The starting design was a nanobody (VHH) of 121 residues, modelled against a SWIM-type domain-containing protein from a Candidatus Aenigmatarchaeota archaeon.

Target sequence: MVSKKVKEKGLEIFKEGKVKKEFETSRRIHFSVVGETETHFVIYDKQTKKFDCDCTYMTLHRKICSHALAAKYFLEKSKEKPL

Starting design: QVQLQESGGGLVQAGGSLRLSCAASGRTDSIYMLGWFRQAPGTEREFVAAILIKDGGTYYADSVKGRFTISIDKAKNTVYLQMNSLKPEDTAVYYCAAIARDYSRPDYYYWGQGTQVTVSS

Modelled complex:
Amino acid sequence: MVSKKVKEKGLEIFKEGKVKKEFETSRRIHFSVVGETETHFVIYDKQTKKFDCDCTYMTLHRKICSHALAAKYFLEKSKEKPL
Amino acid sequence: QVQLQESGGGLVQAGGSLRLSCAASGRTDSIYMLGWFRQAPGTEREFVAAILIKDGGTYYADSVKGRFTISIDKAKNTVYLQMNSLKPEDTAVYYCAAIARDYSRPDYYYWGQGTQVTVSS
Repeated sequence: MVSKKVKEKGLEIFKEGKVKKEFETSRRIHFSVVGETETHFVIYDKQTKKFDCDCTYMTLHRKICSHALAAKYFLEKSKEKPL
Repeated sequence: QVQLQESGGGLVQAGGSLRLSCAASGRTDSIYMLGWFRQAPGTEREFVAAILIKDGGTYYADSVKGRFTISIDKAKNTVYLQMNSLKPEDTAVYYCAAIARDYSRPDYYYWGQGTQVTVSS
């Protein structure tokens, strides 16, 4: 279960333009996400459809972090077509 | 667990060349991609180049395309970055990166300690 605070922070990071797609391979998309103290790197696996982040929160808790959520929002927005 | 050791950094005049090396050791059987990132003072760490170990596919940041070449010696688990036509804006600490599977996560970045590249005008 993703906490309300983590969801709010992830959306805030995305809205502030702190997510960048650095490069994309046939299987994976690699993002940088500017955090409060340092930049974190997030990987999306197109086959498993899972996000991973190098941050302490995901490392310790095994739960999606705000950086990974921001990258997820970034990816979801890029699939939308403005009319 | 993966250890990365960079070498080859230094001071060079604009227009010059440098070749960086990065040797990977430890659990290298889990590495599927090696690459380079860089960070200049007052900026965020940014992608430079990467190579897929399995098929040798290469990826470059737009700012270095045509000037930098990434290559790998797979037998030695060593990646190289040939940097030609260097500019003052290439001045940064260059970090080797490995992307590998961790035991409980599908993908994870491992980082070297970095090597300084300084390009004087």

Numbering runs sequentially along each chain, without an antibody scheme. The nanobody lay across the target's strands. Framework Phe37, Arg45 and Trp111 gathered around target Phe41, while Phe47 and CDR2 covered target Phe23. CDR1 met target Arg28, and CDR3 reached target His30, Ile43 and Asp52.

All structures and binding effects here are model predictions, and experiments might show otherwise. Each variant was built on the template, the best design up to that point.

## Variant 1

I99V/Y103R/D107L/Y109F altered CDR3. Ile99 had touched target His30, and Tyr103 nothing consistently. Asp107 had salt-bridged target Arg28 and touched Ile43, close to the target's acidic Asp45 and Asp52. Tyr109 had hydrogen-bonded target His30 and rested against Phe41 and Ile43.

Once these replacements were introduced, the predicted interaction strengthened, and this became the template. Val99, Leu107 and Phe109 all met target Ile43, Phe109 also reached Cys53 and Asp54, and Arg103 stayed free. Binder Tyr32 took over the bond to target His30. Less repulsion and better nonpolar packing plausibly helped, though no replacement can be credited alone.

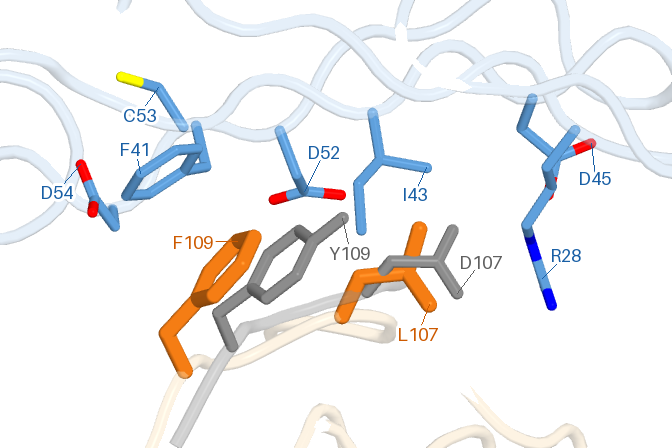
Y109F and D107L near target Arg28, Phe41, Ile43 and Asp52, with old side chains gray, new ones orange and target residues blue. Only one of the repeated predictions is pictured each time, with dashes for its possible hydrogen bonds; some don't hold up in repeat predictions, and the text doesn't count them.

## Variant 2

L52S/F109W changed Leu52, which lay against target Thr25, and Phe109, which spanned target Phe41, Ile43, Cys53 and Asp54.

Expected binding was far weaker than the template's. Ser52 made no lasting contact, Trp109 kept only target Ile43 and Asp54, and binder Tyr32 left target His30. Serine was perhaps too short, and tryptophan too bulky.

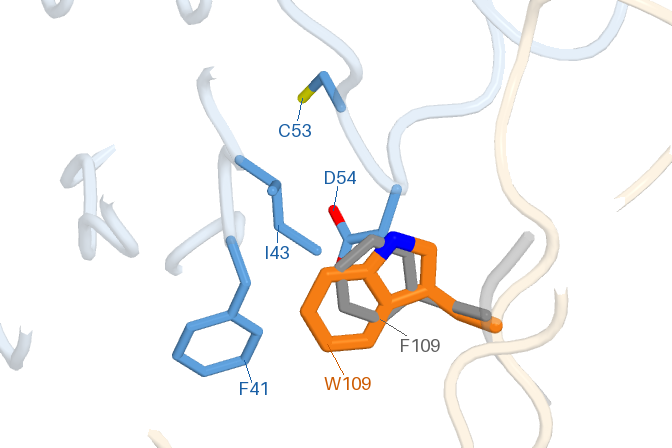
F109W beside target Phe41, Ile43, Cys53 and Asp54.

## Variant 3

In Y59F/S104L/R105V/P106R, Tyr59 had covered target Phe23 and Thr25, while Ser104 and Pro106 had grazed target Arg62 and Asp52, respectively. Arg105 had salt-bridged target Asp52 and hydrogen-bonded Thr59 and the Cys53 backbone.

The variant was predicted to perform on par with the template, which was retained. Phe59 and Leu104 behaved like their predecessors. Val105 disengaged, but Arg106 took up the salt bridge and bonded to the target's Phe51 backbone, so loss and gain may have cancelled.

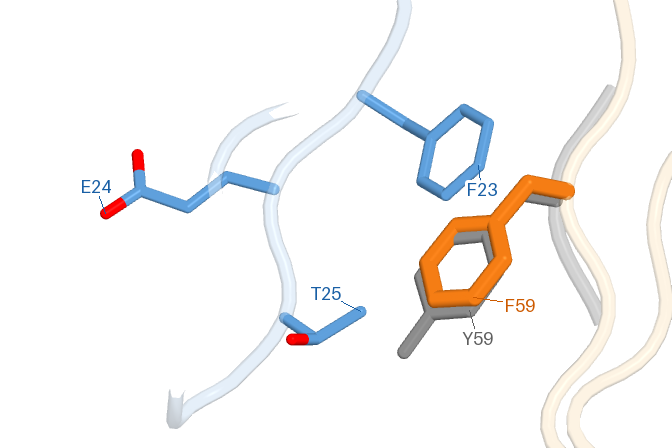
Y59F beside target Phe23, Glu24 and Thr25.

## Variant 4

Y59R/F109H replaced the rings covering target Phe23 and Thr25 (Tyr59) and target Phe41 and Ile43 (Phe109).

With this pair, the predicted interaction weakened sharply. No reliable placement emerged, so the new contacts are unknown. More polar side chains may have suited these greasy patches poorly.

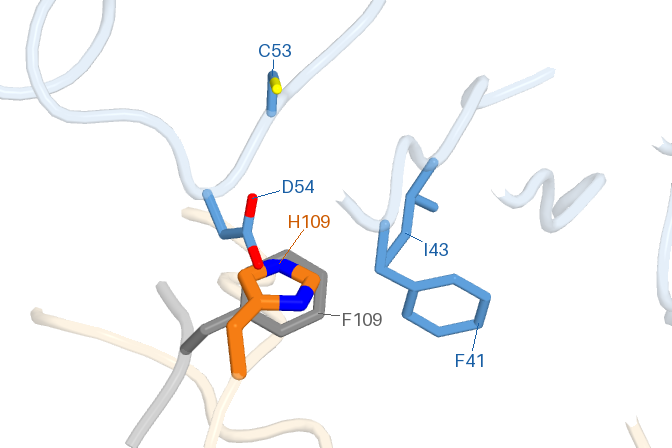
F109H with target Phe41, Ile43, Cys53 and Asp54.

## Variant 5

M33L/A50L/L52N/L107K involved all three CDRs. Met33 had brushed target Phe23 and His30, Ala50 had met Phe23, and Leu52 Thr25. Leu107 had sat among target Arg28, Ile43 and Asp52.

Binding was expected to fall far below the template's, and the binder's position was uncertain. Crowding at position 50 or a positive charge beside target Arg28 could have contributed.

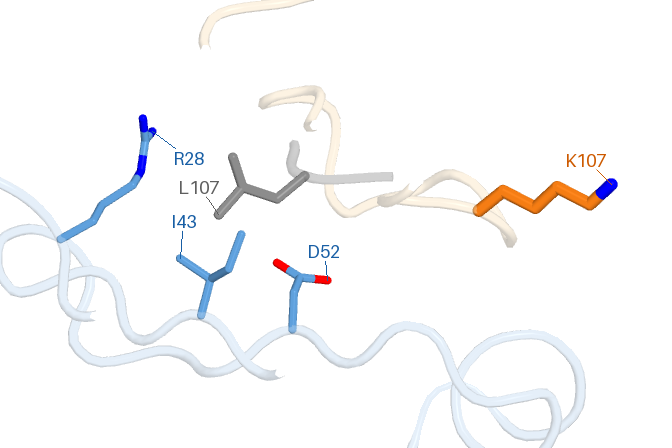
L107K near target Arg28, Ile43 and Asp52, with the variant laid onto the earlier design's pose.

## Variant 6

Y32F/V99G changed Tyr32, which touched target Arg28 and hydrogen-bonded His30, and Val99, which contacted target Ile43.

The variant performed far worse than the template in prediction, without a dependable binding arrangement. Phenylalanine lacks the bonding hydroxyl, and glycine removes packing and loosens a backbone. Either might have mattered.

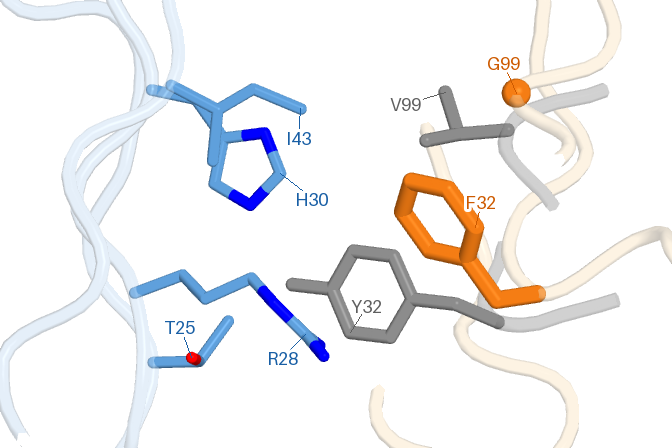
Y32F and V99G with target Thr25, Arg28, His30 and Ile43.

## Variant 7

In V99L/P106A/L107I/Y108F, Val99 and Leu107 had shared target Ile43, while Pro106 and Tyr108 had only skimmed target Asp52 and Thr59, respectively.

These replacements weakened the modelled interaction. Leu99 and Ile107 preserved the packing, Ala106 remained marginal, and Phe108 lost touch. Binder Tyr32 released target His30, suggesting that small changes in CDR3 shape could disturb CDR1.

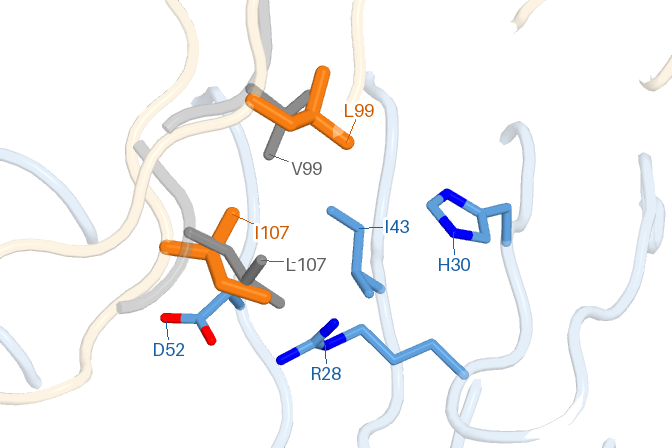
L107I and V99L near target Arg28, His30, Ile43 and Asp52.

## Variant 8

Y32F/L52A/P106L/L107S altered the binder's contacts with target Arg28 and His30 (Tyr32), Thr25 (Leu52), Asp52 (Pro106, faintly) and Arg28, Ile43 and Asp52 (Leu107).

Predicted binding was weaker than the template's. Phe32 kept only target Arg28, and Ala52 fell out of reach. Leu106 found target Arg62, while Ser107 hydrogen-bonded target Asp52 but left Arg28 and Ile43. The new contacts apparently did not repay those lost.

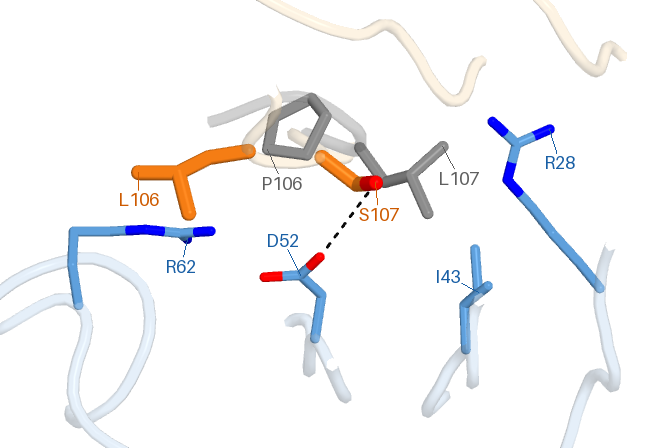
L107S and P106L with target Arg28, Ile43, Asp52 and Arg62.

## Variant 9

In L52N/S104D/P106Y/L107E, Leu52 had met target Thr25, and Leu107 target Arg28, Ile43 and Asp52. Ser104 and Pro106 had lightly touched target Arg62 and Asp52.

The variant was computed to perform worse than the template. Asn52 hardly reached target Thr25, Asp104 was unengaged, and Tyr106 leaned on target Arg62. Glu107 salt-bridged target Arg28 but left Ile43 and approached Asp45 and Asp52, whose repulsion probably offset the attraction.

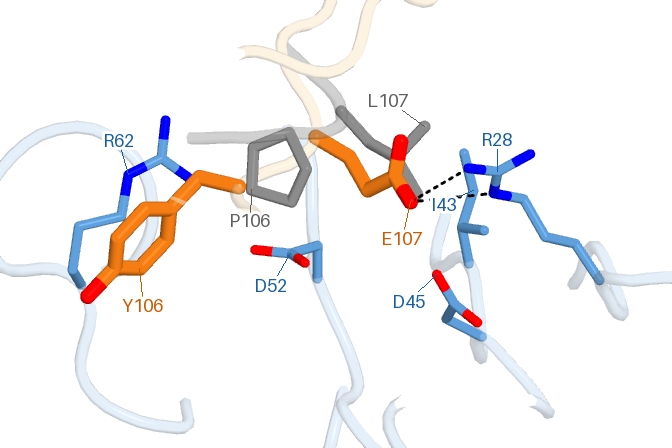
L107E and P106Y among target Arg28, Ile43, Asp45, Asp52 and Arg62.

## Variant 10

Y32I/L107F replaced two neighbours of target Arg28: Tyr32, also bonded to target His30, and Leu107, also against target Ile43 and Asp52.

Once both were introduced, the predicted interaction weakened greatly. Ile32 only grazed target Arg28. Phe107 kept leucine's partners, but binder Phe109 lost target Phe41, perhaps displaced by the added bulk.

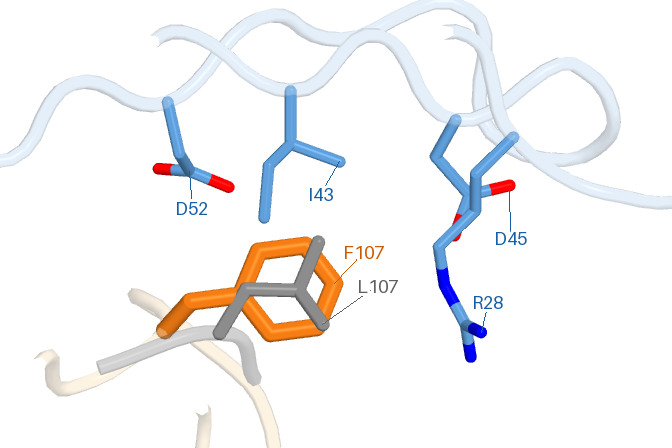
L107F beside target Arg28, Ile43, Asp45 and Asp52.

## Variant 11

L52R/F109L changed Leu52, against target Thr25, and Phe109, over target Phe41, Ile43, Cys53 and Asp54.

Expected binding was much weaker than the template's, and no trustworthy complex was obtained. Leucine may have covered too little of the ring's patch, or arginine fitted poorly at position 52.

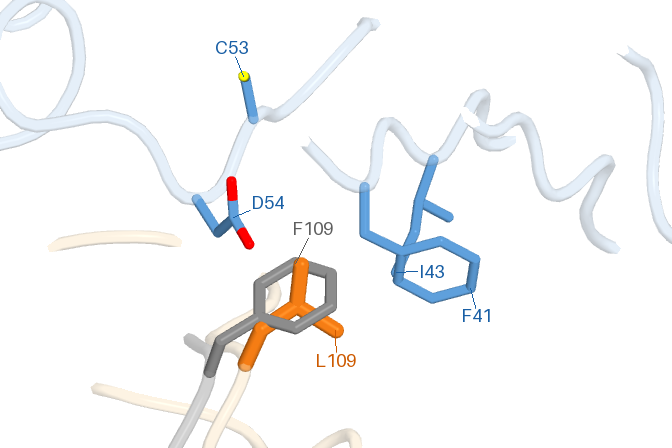
F109L with target Phe41, Ile43, Cys53 and Asp54.

## Variant 12

R105H/P106R changed Arg105, which engaged target Asp52, Cys53 and Thr59, and Pro106, which just brushed target Asp52.

The variant was predicted to outperform the template and replaced it. His105 had no persistent partner. Arg106 salt-bridged target Asp52, bonded to the Phe51 backbone and lay along Lys50, despite the like charges of target Lys50 and Arg62. Position 106 may have presented arginine better, but variant 3 also had Arg106 and gained nothing, so context seemed to matter.

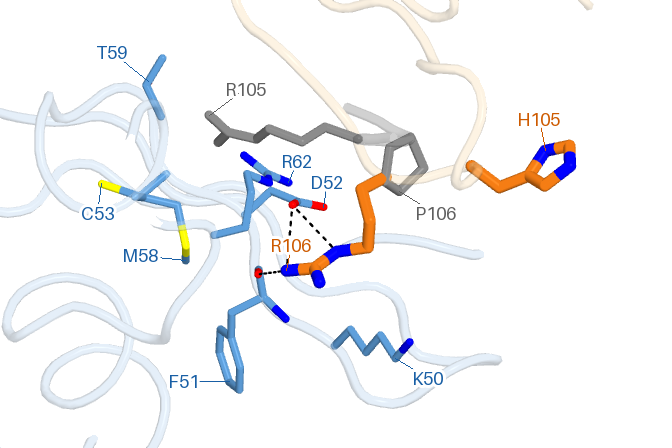
P106R and R105H near target Lys50, Phe51, Asp52, Cys53, Thr59 and Arg62.

## Variant 13

Y32E/L52Y/Y59G/L107I altered the contacts with target Arg28 and His30 (Tyr32), Thr25 (Leu52), Phe23 and Thr25 (Tyr59), and Arg28, Ile43 and Asp52 (Leu107).

With these replacements, the modelled interaction weakened and the binder sat differently. Glu32 disengaged, Tyr52 took over target Arg28 and His30, Gly59 left target Phe23, and Ile107 shifted toward target Cys53 and Asp54. The new arrangement seemingly could not compensate for the two lost rings.

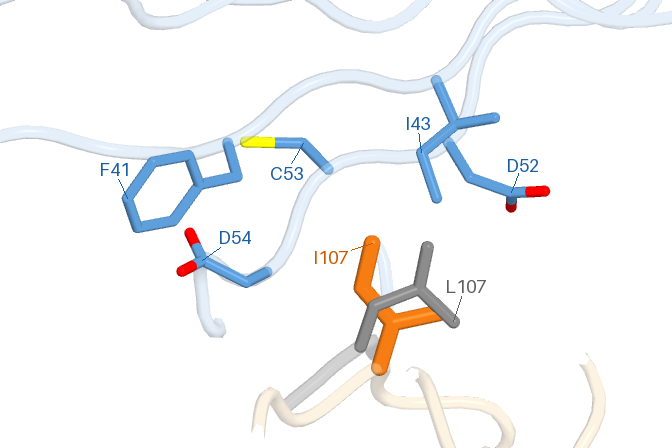
L107I near target Phe41, Ile43 and Asp52, with the old binder laid onto the new pose.

## Variant 14

L52T/L107R replaced the leucines facing target Thr25 (Leu52) and target Arg28, Ile43 and Asp52 (Leu107), the latter also bonding to Asp52 through its backbone.

Binding was expected to be far weaker than the template's, and the model could not place the binder reliably. As with lysine, repulsion from target Arg28 was a possible cause.

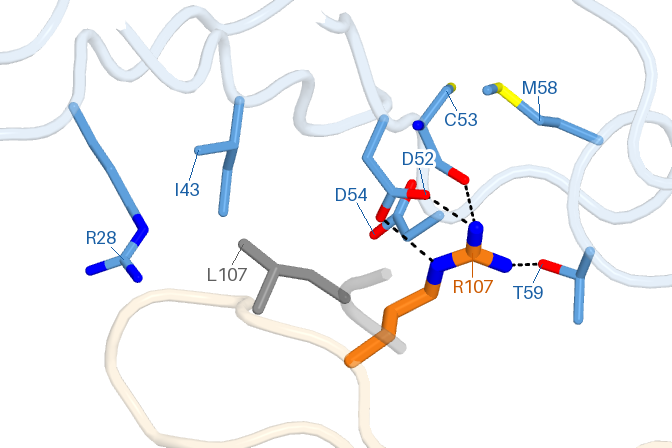
L107R with target Arg28, Ile43, Asp52, Cys53 and Asp54.

## Variant 15

Y59F/L107D changed Tyr59, over target Phe23 and Thr25, and Leu107, among target Arg28, Ile43 and Asp52.

In prediction, the variant performed worse than the template. Phe59 kept its contacts. Asp107 regained the salt bridge to target Arg28 along with the unfavorable proximity to Asp45 and Asp52, and binder Tyr32 lost target His30. Since Y59F had appeared harmless in variant 3, aspartate was the likelier cause.

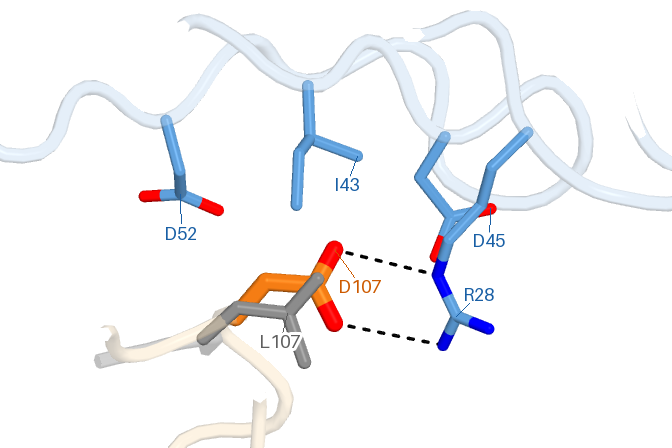
L107D among target Arg28, Ile43, Asp45 and Asp52.

## Variant 16

L52I/R101E changed Leu52, against target Thr25, and Arg101, which had no regular partner in the template.

Once this pair was introduced, the predicted interaction strengthened, giving a new template. Ile52 kept target Thr25, Glu101 salt-bridged target Arg28, and binder His105 gained a hydrogen bond to target Arg27. The charge reversal plausibly paired Arg28 without sacrificing Leu107, although neither replacement was tested alone.

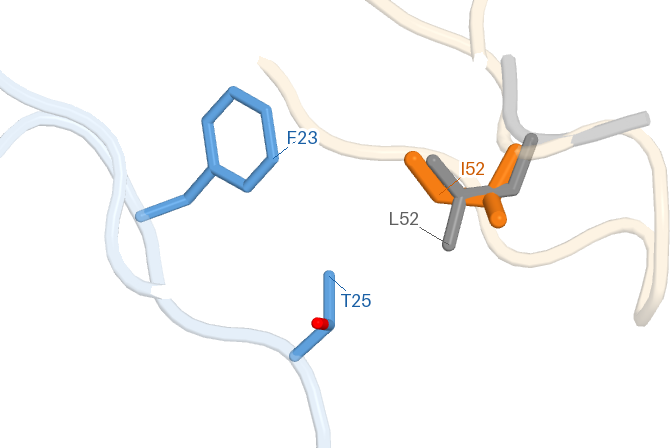
L52I beside target Phe23 and Thr25.

## Variant 17

Y32W/Y59I/L107N/F109L altered the contacts with target Arg28 and His30 (Tyr32), Phe23 and Thr25 (Tyr59), Arg28, Ile43 and Asp52 (Leu107), and the patch from Phe41 to Asp54 (Phe109).

Expected binding was far below the template's. Trp32 touched target His30 without bonding, Ile59 lost target Thr25, and Leu109 lost target Ile43 and Cys53. Asn107 hydrogen-bonded target Arg28 and Asp52, apparently too little to offset these losses.

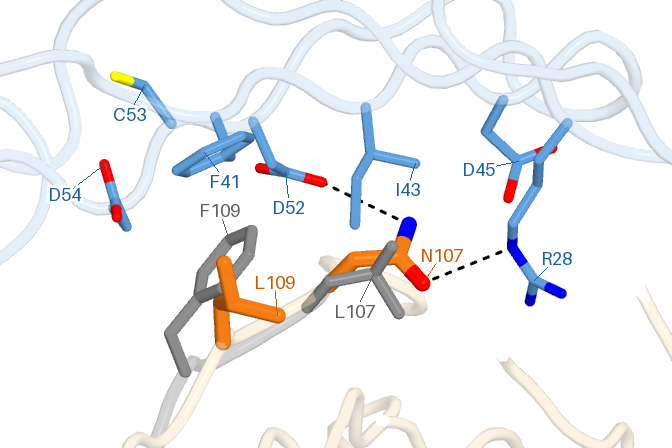
L107N and F109L with target Arg28, Phe41, Ile43, Asp52 and Asp54.

## Variant 18

R106G/L107I changed Arg106, which engaged target Lys50, Phe51 and Asp52, and Leu107, against target Arg28, Ile43 and Asp52.

The variant was predicted to perform worse than the template. Gly106 merely skimmed target Arg62. Ile107 left target Ile43 and moved its backbone bond from Asp52 to Arg62, while binder His105 lost its bond to target Arg27. The loop had probably become less well anchored.

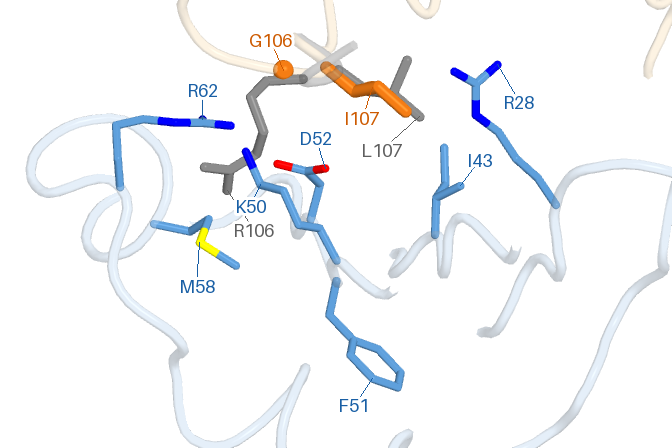
L107I and R106G near target Arg28, Ile43, Lys50, Phe51, Asp52 and Arg62.

## Variant 19

Y32F/I52V trimmed Tyr32, which touched target Arg28 and bonded to His30, and Ile52, which met target Thr25.

With both replacements, the predicted interaction weakened. Phe32 lost target His30, Val52 scarcely reached target Thr25, and binder Arg106 lost its salt bridge to target Asp52. The missing hydroxyl and methyl may together have loosened the fit.

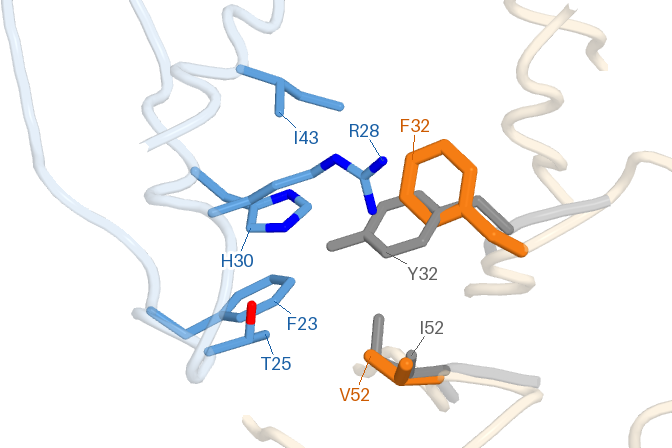
Y32F and I52V with target Phe23, Thr25, Arg28 and His30.

## What the predictions favored

The best design was variant 16, carrying L52I/I99V/R101E/Y103R/R105H/P106R/D107L/Y109F. It was predicted to bind far better than the start, with a confidently modelled interface.

Final design: QVQLQESGGGLVQAGGSLRLSCAASGRTDSIYMLGWFRQAPGTEREFVAAIIIKDGGTYYADSVKGRFTISIDKAKNTVYLQMNSLKPEDTAVYYCAAVAEDRSHRLYFYWGQGTQVTVSS

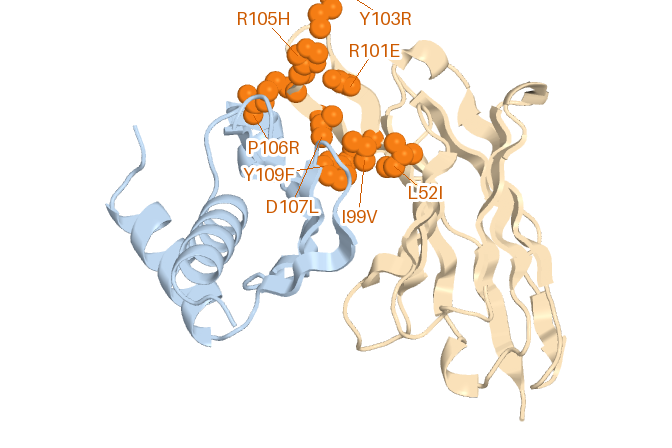
The whole final complex, with the target pale blue, the binder pale orange and side chains differing from the start as orange spheres.

Because replacements always came in groups, the preferences at single positions are inferences. The predictions favored nonpolar cover for target Phe41 and Ile43, supplied by binder Val99, Leu107, Phe109 and the framework. On target Phe23 and Thr25, they favored an aromatic ring at binder position 59 and leucine or isoleucine at 52.

Around this core, they favored binder Tyr32 to hydrogen-bond target His30, Glu101 to pair with target Arg28, and Arg106, alongside His105, to pair with target Asp52.

They disfavored designs that replaced Tyr32 or Phe109, shortened residue 52, or exchanged Leu107, even for isoleucine. Charge of either sign seemed best avoided at binder position 107, which faced both acidic and basic target residues, and better placed on the neighbouring positions 101 and 106.